Biochemist: Our target is MbtH from Betaproteobacteria, one of a family of small proteins that partner nonribosomal peptide synthetases.

The target sequence is: MSNLFDLPDGEFMVLRNQQGSHSLWPCAIAVPAGWSVAHGPAPRQDCTRYIETIWRDMRPEHIAA

The starting nanobody is: DVQLVESGGGLVQPGGSLRLSCAASGFVSSLDKMGWFRQAPGKEREFIGSIRLSDGETFYAVSEKGRFTISRDNSKNTLYLQMNSLRPEDTAVYYCAAASLSFALTIIFYWGQGTLVTVSS

In silico complex, binder last:
Amino acid sequence: MSNLFDLPDGEFMVLRNQQGSHSLWPCAIAVPAGWSVAHGPAPRQDCTRYIETIWRDMRPEHIAA
Amino acid sequence: DVQLVESGGGLVQPGGSLRLSCAASGFVSSLDKMGWFRQAPGKEREFIGSIRLSDGETFYAVSEKGRFTISRDNSKNTLYLQMNSLRPEDTAVYYCAAASLSFALTIIFYWGQGTLVTVSS
């Protein structure tokens, strides 16, 4: 496997920063400074669904104040 | 890099109206959505509504009950919030937000500093 984003099992998470930005992230990669885990570890599909919910509604429950 | 600046806040009587503006500057071509939030004293930040910049489609939180309208100018660099039939419960700092989504499923959010709206007799 040459791309960690193509891993087939529950090795992903969703990161969030203080501005409410979110990113799909493989668990195998160290969390960058300024980011924390918002969701997961979980299968890629579960993490993708989480991000799509945040994107659709821009809801405050997932966005830092 | 994107900067958002709100204006138009102030003191208004119950039943009154107010129009807020949000000026966006910087790399605005990267933006996919803009929207409004508010935060009343002692409460969590609350979503009001958003607009998709590609086609102008709007989405409102159900709690707004049709009193608020989001619009934008032709340049897509200024977002407006028209607020009607204002009540003391609408007293809050109102924030403009903007967002972009990349193919890597990264959502980037930008926030203004806020503008205070006070509804009081």

Where is the site?

Structural biologist: Nothing here has been made or assayed, so structures and outcomes alike are predictions. Numbering runs sequentially along each chain, without an antibody scheme. The nanobody's CDR3 loop pairs with the target strand from Gly20 to Leu24 and lies against helical residues Thr48, Ile51, Ile54 and Trp55. CDR1 also meets Trp55, while framework aromatics reach target Gln19, Met58, Pro60 and Ile63.

Biochemist: What happens when the nanobody takes Leu105Phe and Phe109Pro?

Structural biologist: The pair is predicted to destabilize the complex. In CDR3, Leu105 rests against target Leu24, Thr48 and Ile51, while Phe109 covers target Gly20 and Met58 and hydrogen-bonds through its backbone to Ser21. Proline has neither an aromatic ring nor a backbone NH, a plausible cost, but the variant cannot be placed reliably.

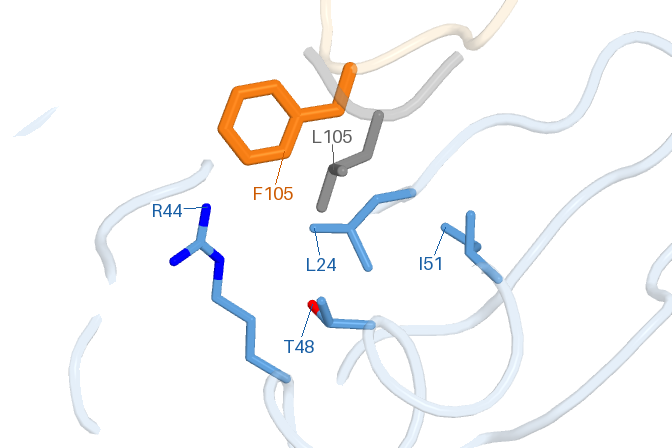
Leu105Phe near target Leu24, Arg44, Thr48 and Ile51, with the old side chain gray, the new one orange and target residues blue. Only one of the repeated predictions is pictured each time, with dashes for its possible hydrogen bonds; the text counts only contacts that most of the models share.

Biochemist: And Asp32Ile, Lys33Thr, Thr106Ser and Ile107Glu?

Structural biologist: They are expected to hurt. CDR1's Asp32 and Lys33 originally touch target Trp55, Thr106 bonds to target Ser23, and Ile107 sits among target His22, Ile51, Ile54 and Trp55. The new arrangement is uncertain, though burying glutamate in that largely nonpolar patch would probably be costly.

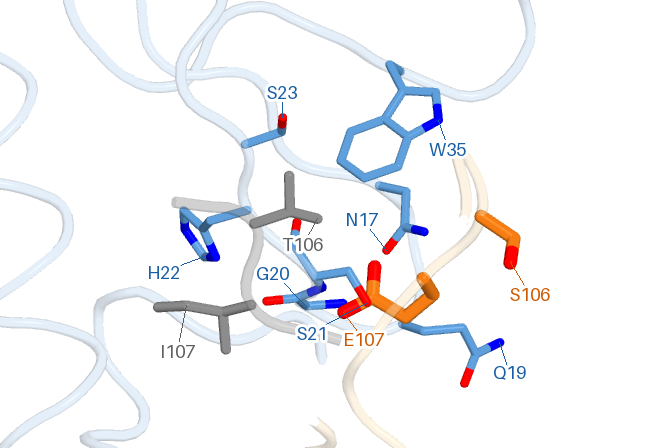
Ile107Glu and Thr106Ser overlaid on the earlier pose, near target Ser21, His22 and Ser23.

Biochemist: How about Lys33Gln, Leu101Arg, Leu105Trp and Ile108Tyr?

Structural biologist: A large predicted loss, with no dependable pose. Glutamine may not reproduce Lys33's hydrogen bonds to the target backbone at Trp55 and Arg56, and tryptophan may crowd the space Leu105 occupies. No single change can be blamed.

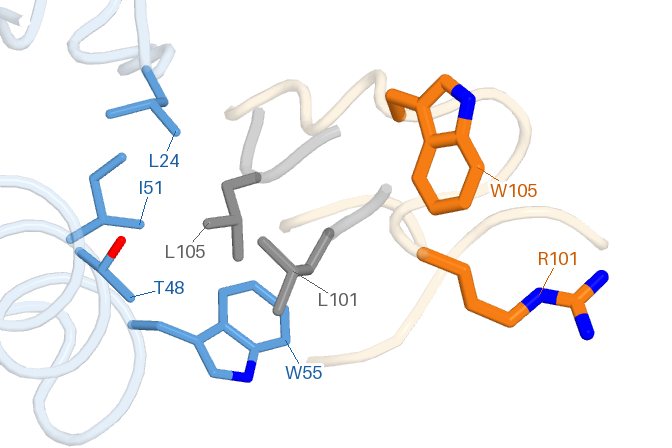
Leu105Trp and Leu101Arg overlaid on the earlier pose, with target Leu24, Thr48, Ile51 and Trp55.

Biochemist: What do Ser50Asn, Phe59Leu, Leu101Phe and Ile107Leu do?

Structural biologist: They are expected to reduce affinity sharply. CDR2's Ser50 touches target Met58, Phe59 only grazes target Asp57, and Leu101 and Ile107 both meet target Trp55. Reshaping these together may spoil the fit, but the new contacts are unresolved.

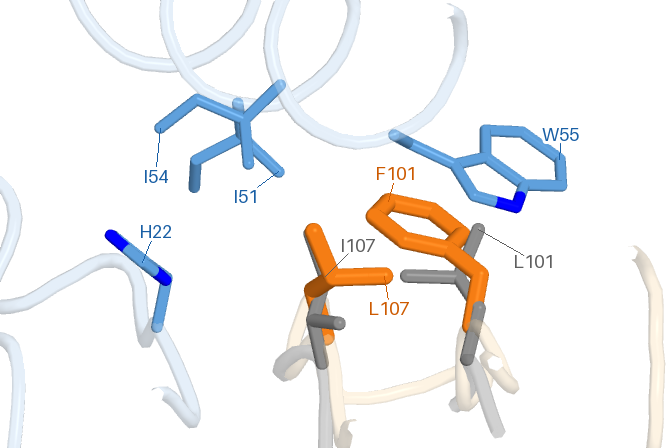
Ile107Leu and Leu101Phe beside target His22, Ile51, Ile54 and Trp55.

Biochemist: And the round with Thr106Arg and Ile108Ala?

Structural biologist: It is inferior by the score, so the start remains the working design. Thr106 nestles against target Ser23 and hydrogen-bonds to it, whereas Ile108 just brushes target Ser21. Arginine may be too long for that close contact, though no trustworthy pose shows it.

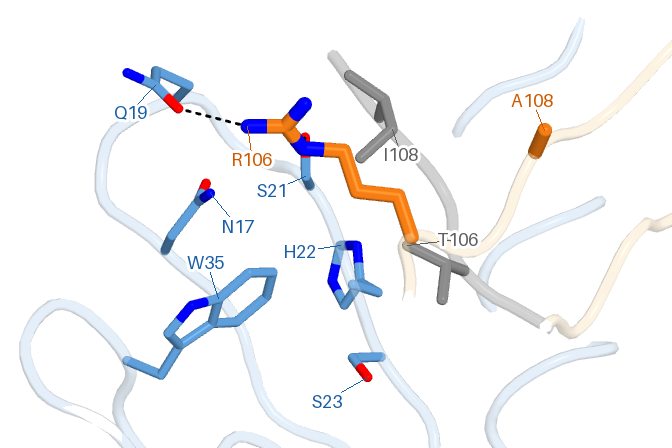
Thr106Arg and Ile108Ala near target Ser21, His22, Ser23 and Trp35.

Biochemist: What about Leu105Met with Ile108Thr?

Structural biologist: That is a predicted gain, and both enter the working design. Met105 keeps the backbone bond to target Leu24 and the packing against Leu24, Thr48 and Ile51, while Thr108 still hardly meets target Ser21. The contacts don't explain the gain. Methionine's flexibility, or a more polar residue at the interface edge, might contribute.

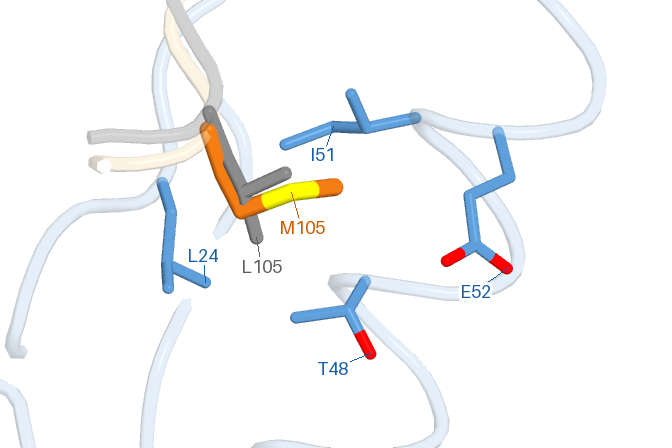
Leu105Met among target Leu24, Thr48, Ile51 and Glu52.

Biochemist: From there, Leu101Phe, Ala104Leu and Met105Leu?

Structural biologist: This set is expected to hurt. It restores leucine at 105 while enlarging Leu101, which leans on target Trp55, and Ala104, at the fringe of target Leu24. The loop may not accommodate the bulk, but its position is too uncertain to say.

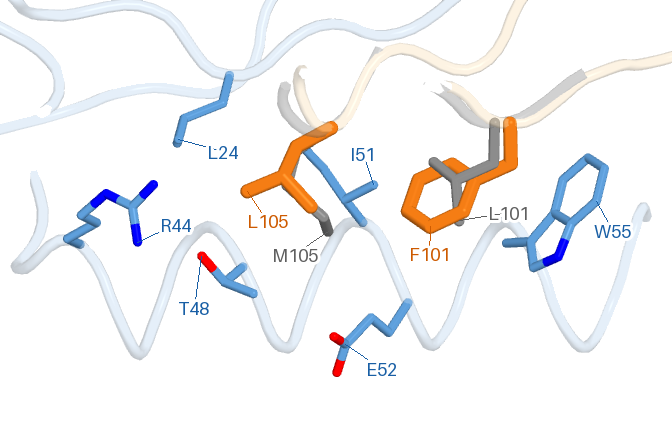
Met105Leu and Leu101Phe with target Leu24, Thr48, Ile51 and Trp55.

Biochemist: How do Ser100Leu and Phe109Ser fare?

Structural biologist: They are predicted to destabilize the complex greatly, and no clear binding mode emerges. Ser100 scarcely reaches target Trp55, but Phe109 lies against target Gly20 and Met58. A small, polar serine would probably leave that surface uncovered.

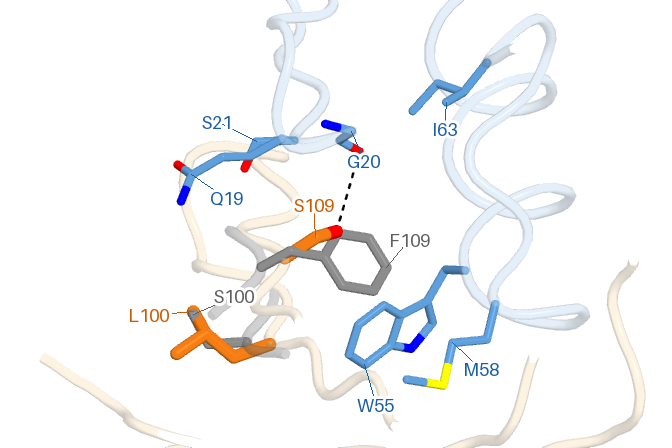
Phe109Ser and Ser100Leu near target Gly20, Trp55, Met58 and Ile63.

Biochemist: And Met105Gly, Thr106Lys and Thr108Val?

Structural biologist: The variant is far inferior by the score. Glycine removes the side chain facing target Leu24, Thr48 and Ile51, and lysine replaces the threonine bonded to target Ser23. A looser strand pairing is plausible, although there is no reliable structure to inspect.

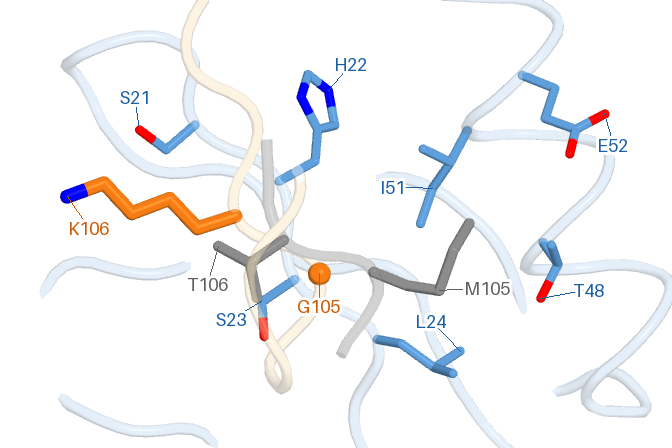
Met105Gly and Thr106Lys beside target Ser23, Leu24, Thr48 and Ile51.

Biochemist: What comes of Ala97Met, Ser100Arg and Ala104Ser?

Structural biologist: A large predicted gain, and all three are carried forward. Ala97, at the base of CDR3, has no lasting target contact, but Met97 reaches target Met58, plausibly filling a nonpolar gap. Arg100 and Ser104 remain marginal against target Trp55 and Leu24, respectively. Ile107 also recovers a backbone hydrogen bond to target Ser21. Met97 is the tempting explanation, but its effect isn't isolated.

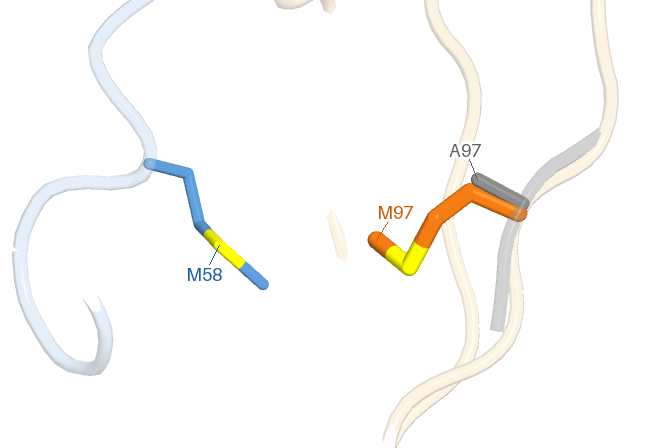
Ala97Met beside target Met58.

Biochemist: What about Lys33Leu and Leu101Met?

Structural biologist: They are expected to reduce affinity substantially. Leu33 still touches target Met58, but loses lysine's packing against target Trp55 and its hydrogen bond to that residue's backbone. Met101 keeps Trp55 and adds target Ile51. That points toward position 33, where lysine offers both a hydrocarbon stem and a donor tip.

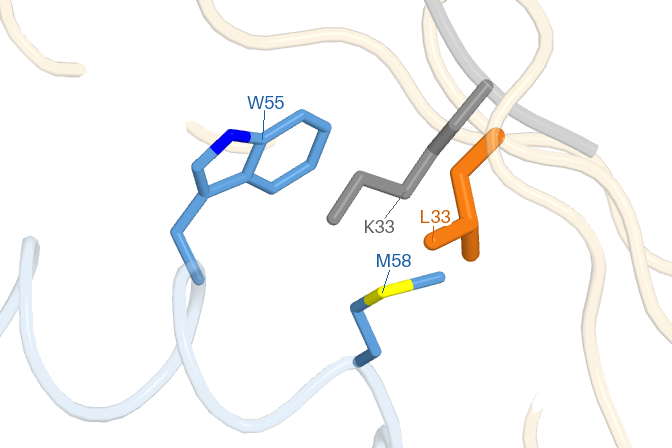
Lys33Leu with target Trp55 and Met58.

Biochemist: And Ser104Asn with Ile107Val?

Structural biologist: This round gives a predicted loss. Val107 retains the backbone pairing with target His22 and contact with Trp55, but gives up target Ile51, Ile54 and the bond to Ser21. Asn104 stays peripheral. Valine, one carbon smaller, seems too short to span the patch.

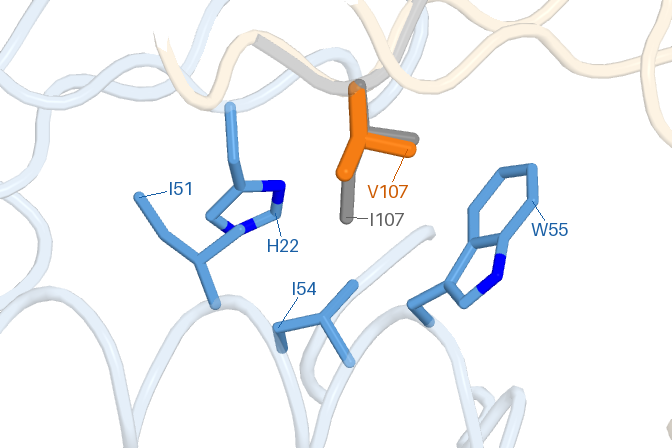
Ile107Val among target His22, Ile51, Ile54 and Trp55.

Biochemist: How do Ala99Val and Met105Asn compare?

Structural biologist: They are expected to hurt badly. Ala99 sits against target Trp55, where a branched side chain may not fit. Met105 by now contacts target Leu24, Thr48, Ile51 and Glu52, a surface that shorter, polar asparagine may cover poorly. Without a settled pose, both ideas remain inferences.

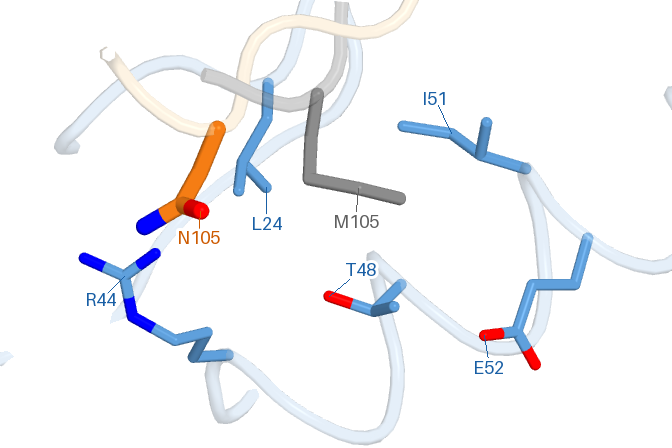
Met105Asn near target Leu24, Thr48, Ile51 and Glu52.

Biochemist: What about Ile107Leu and Phe109His?

Structural biologist: The pair is predicted to destabilize the complex markedly. His109 gains a hydrogen bond to the target's Gly20 backbone and keeps Ile63, but loses phenylalanine's packing against Gly20 and Met58. Leu107 loses target Ile51 and the Ser21 bond, and framework Trp111 no longer rests on target Gln19. The new polar bond apparently cannot repay those losses.

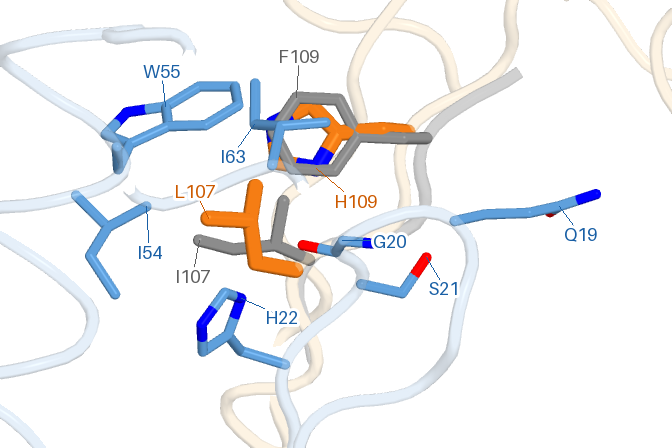
Ile107Leu and Phe109His with target Gly20, His22, Ile54, Trp55 and Ile63.

Biochemist: And Asp32Thr, Leu101Tyr and Phe109Ile?

Structural biologist: These bring a heavy predicted loss. Asp32 and Leu101 both adjoin target Trp55, and Phe109 spans target Gly20, Met58 and Ile63. Isoleucine is nonpolar but may lack the ring's reach. The variant's placement is unclear, and the causes can't be separated.

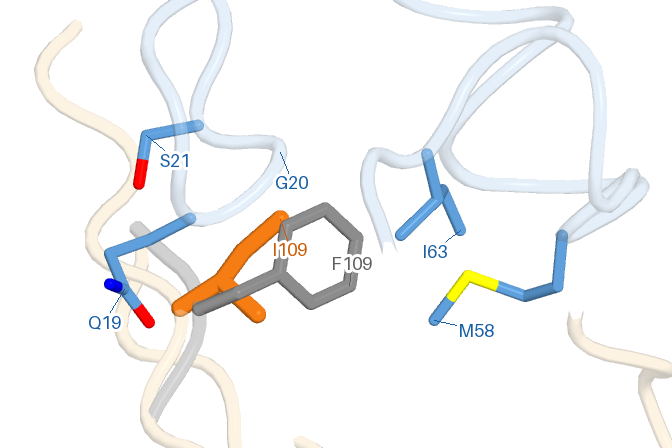
Phe109Ile overlaid on the earlier pose, near target Gly20, Met58 and Ile63.

Biochemist: What do Leu101Arg, Ser102Tyr, Thr106His and Ile107Leu give?

Structural biologist: They are expected to enhance affinity, and all join the working design. His106 hydrogen-bonds to target Ser23, as threonine does, and adds a bond to the His22 backbone. Leu107 loses the bond to target Ser21 but packs against His22, Ile51, Ile54 and Trp55. Arg101 keeps target Trp55, and Tyr102 makes no persistent contact.

The framework gains too: Phe37 and Phe47 meet target Pro60, and Arg45 meets target Ala64, although Met105 lets go of target Thr48, Ile51 and Glu52. Arg101 and Leu107 each appear in losing rounds, so their value probably depends on their neighbours.

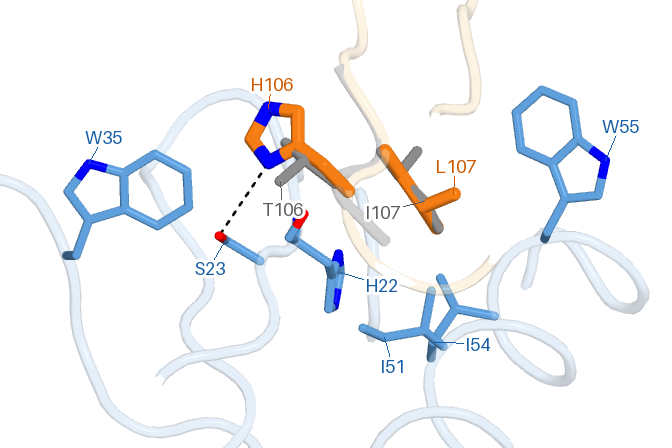
Ile107Leu and Thr106His with target His22, Ser23, Ile51, Ile54 and Trp55.

Biochemist: And the reversions Arg101Leu, Met105Leu and His106Thr?

Structural biologist: Together they are far inferior by the score. Thr106 touches target Ser23 without histidine's hydrogen bonds, and Leu105 keeps only its backbone bond to target Leu24. Leu101 still meets target Trp55, but the nanobody's Ala99, Phe37 and Arg45 lose target Trp55, Pro60 and Ala64, respectively. The loop may influence how the whole nanobody sits.

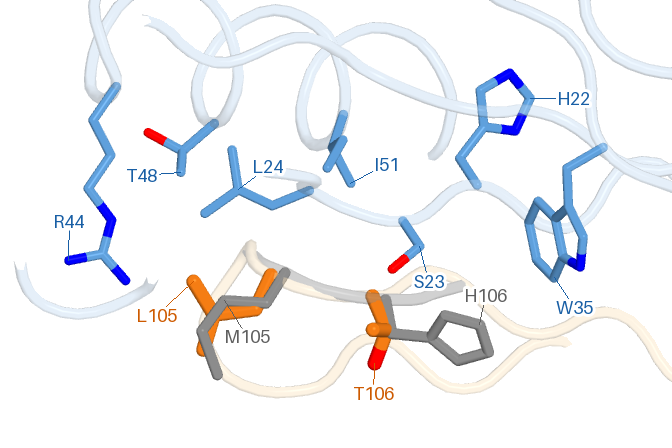
Met105Leu and His106Thr beside target His22, Ser23 and Leu24.

Biochemist: How about Asp32Asn, Arg101Pro, Ser104Trp and Leu107Met?

Structural biologist: They are expected to hurt severely, and the pose is undetermined. Ser104 now touches target Thr48 and hydrogen-bonds to Glu52, where tryptophan may clash. The other three positions all contact target Trp55, and proline could distort the loop there.

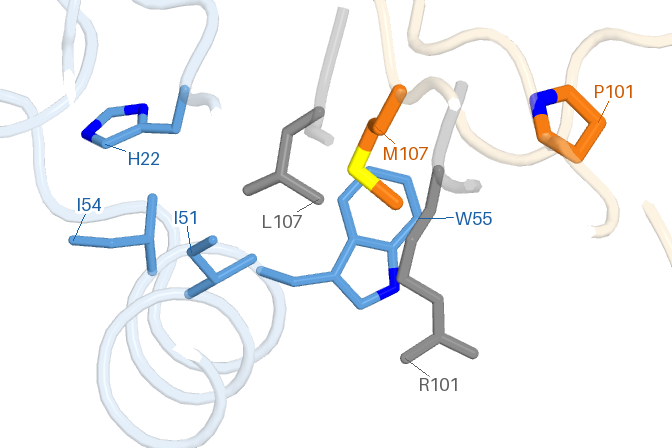
Leu107Met and Arg101Pro overlaid on the earlier pose, with target His22, Ile51, Ile54 and Trp55.

Biochemist: Which design comes out best overall?

Structural biologist: The one carrying Ala97Met, Ser100Arg, Leu101Arg, Ser102Tyr, Ala104Ser, Leu105Met, Thr106His, Ile107Leu and Ile108Thr, all in CDR3. It is far superior to the start by the score, with a confidently modelled interface.

Its sequence is: DVQLVESGGGLVQPGGSLRLSCAASGFVSSLDKMGWFRQAPGKEREFIGSIRLSDGETFYAVSEKGRFTISRDNSKNTLYLQMNSLRPEDTAVYYCMAARRYFSMHLTFYWGQGTLVTVSS

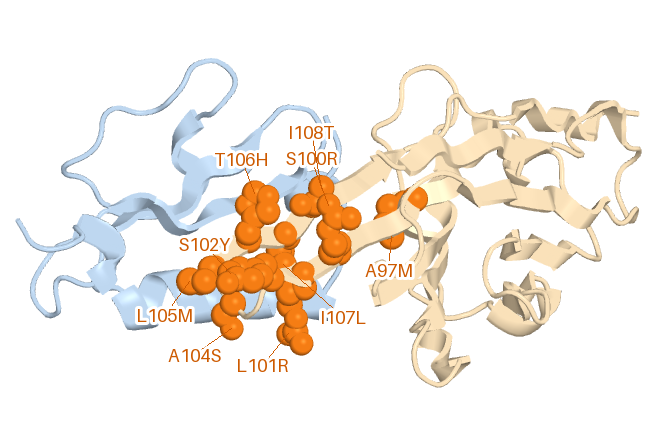
The final complex, with the target pale blue, the nanobody pale orange and side chains that differ from the start as orange spheres.

Biochemist: So what does this target want from a binder?

Structural biologist: The predictions favor a CDR3 whose backbone at 105, 107 and 109 bonds to the target strand, with methionine at 105 and a hydrogen-bonding side chain such as histidine at 106. Around target Trp55, they favor Asp32, Lys33, a small Ala99, and isoleucine or, in suitable company, leucine at 107. Around target Met58, Pro60 and Ile63, they favor nonpolar cover from Met97, Phe109 and the framework phenylalanines.

They disfavor replacing Lys33 or Phe109, shortening or charging 107, adding bulk at 104, and putting glycine, asparagine or an aromatic at 105. Every round combines changes, so these preferences are inferred from combinations.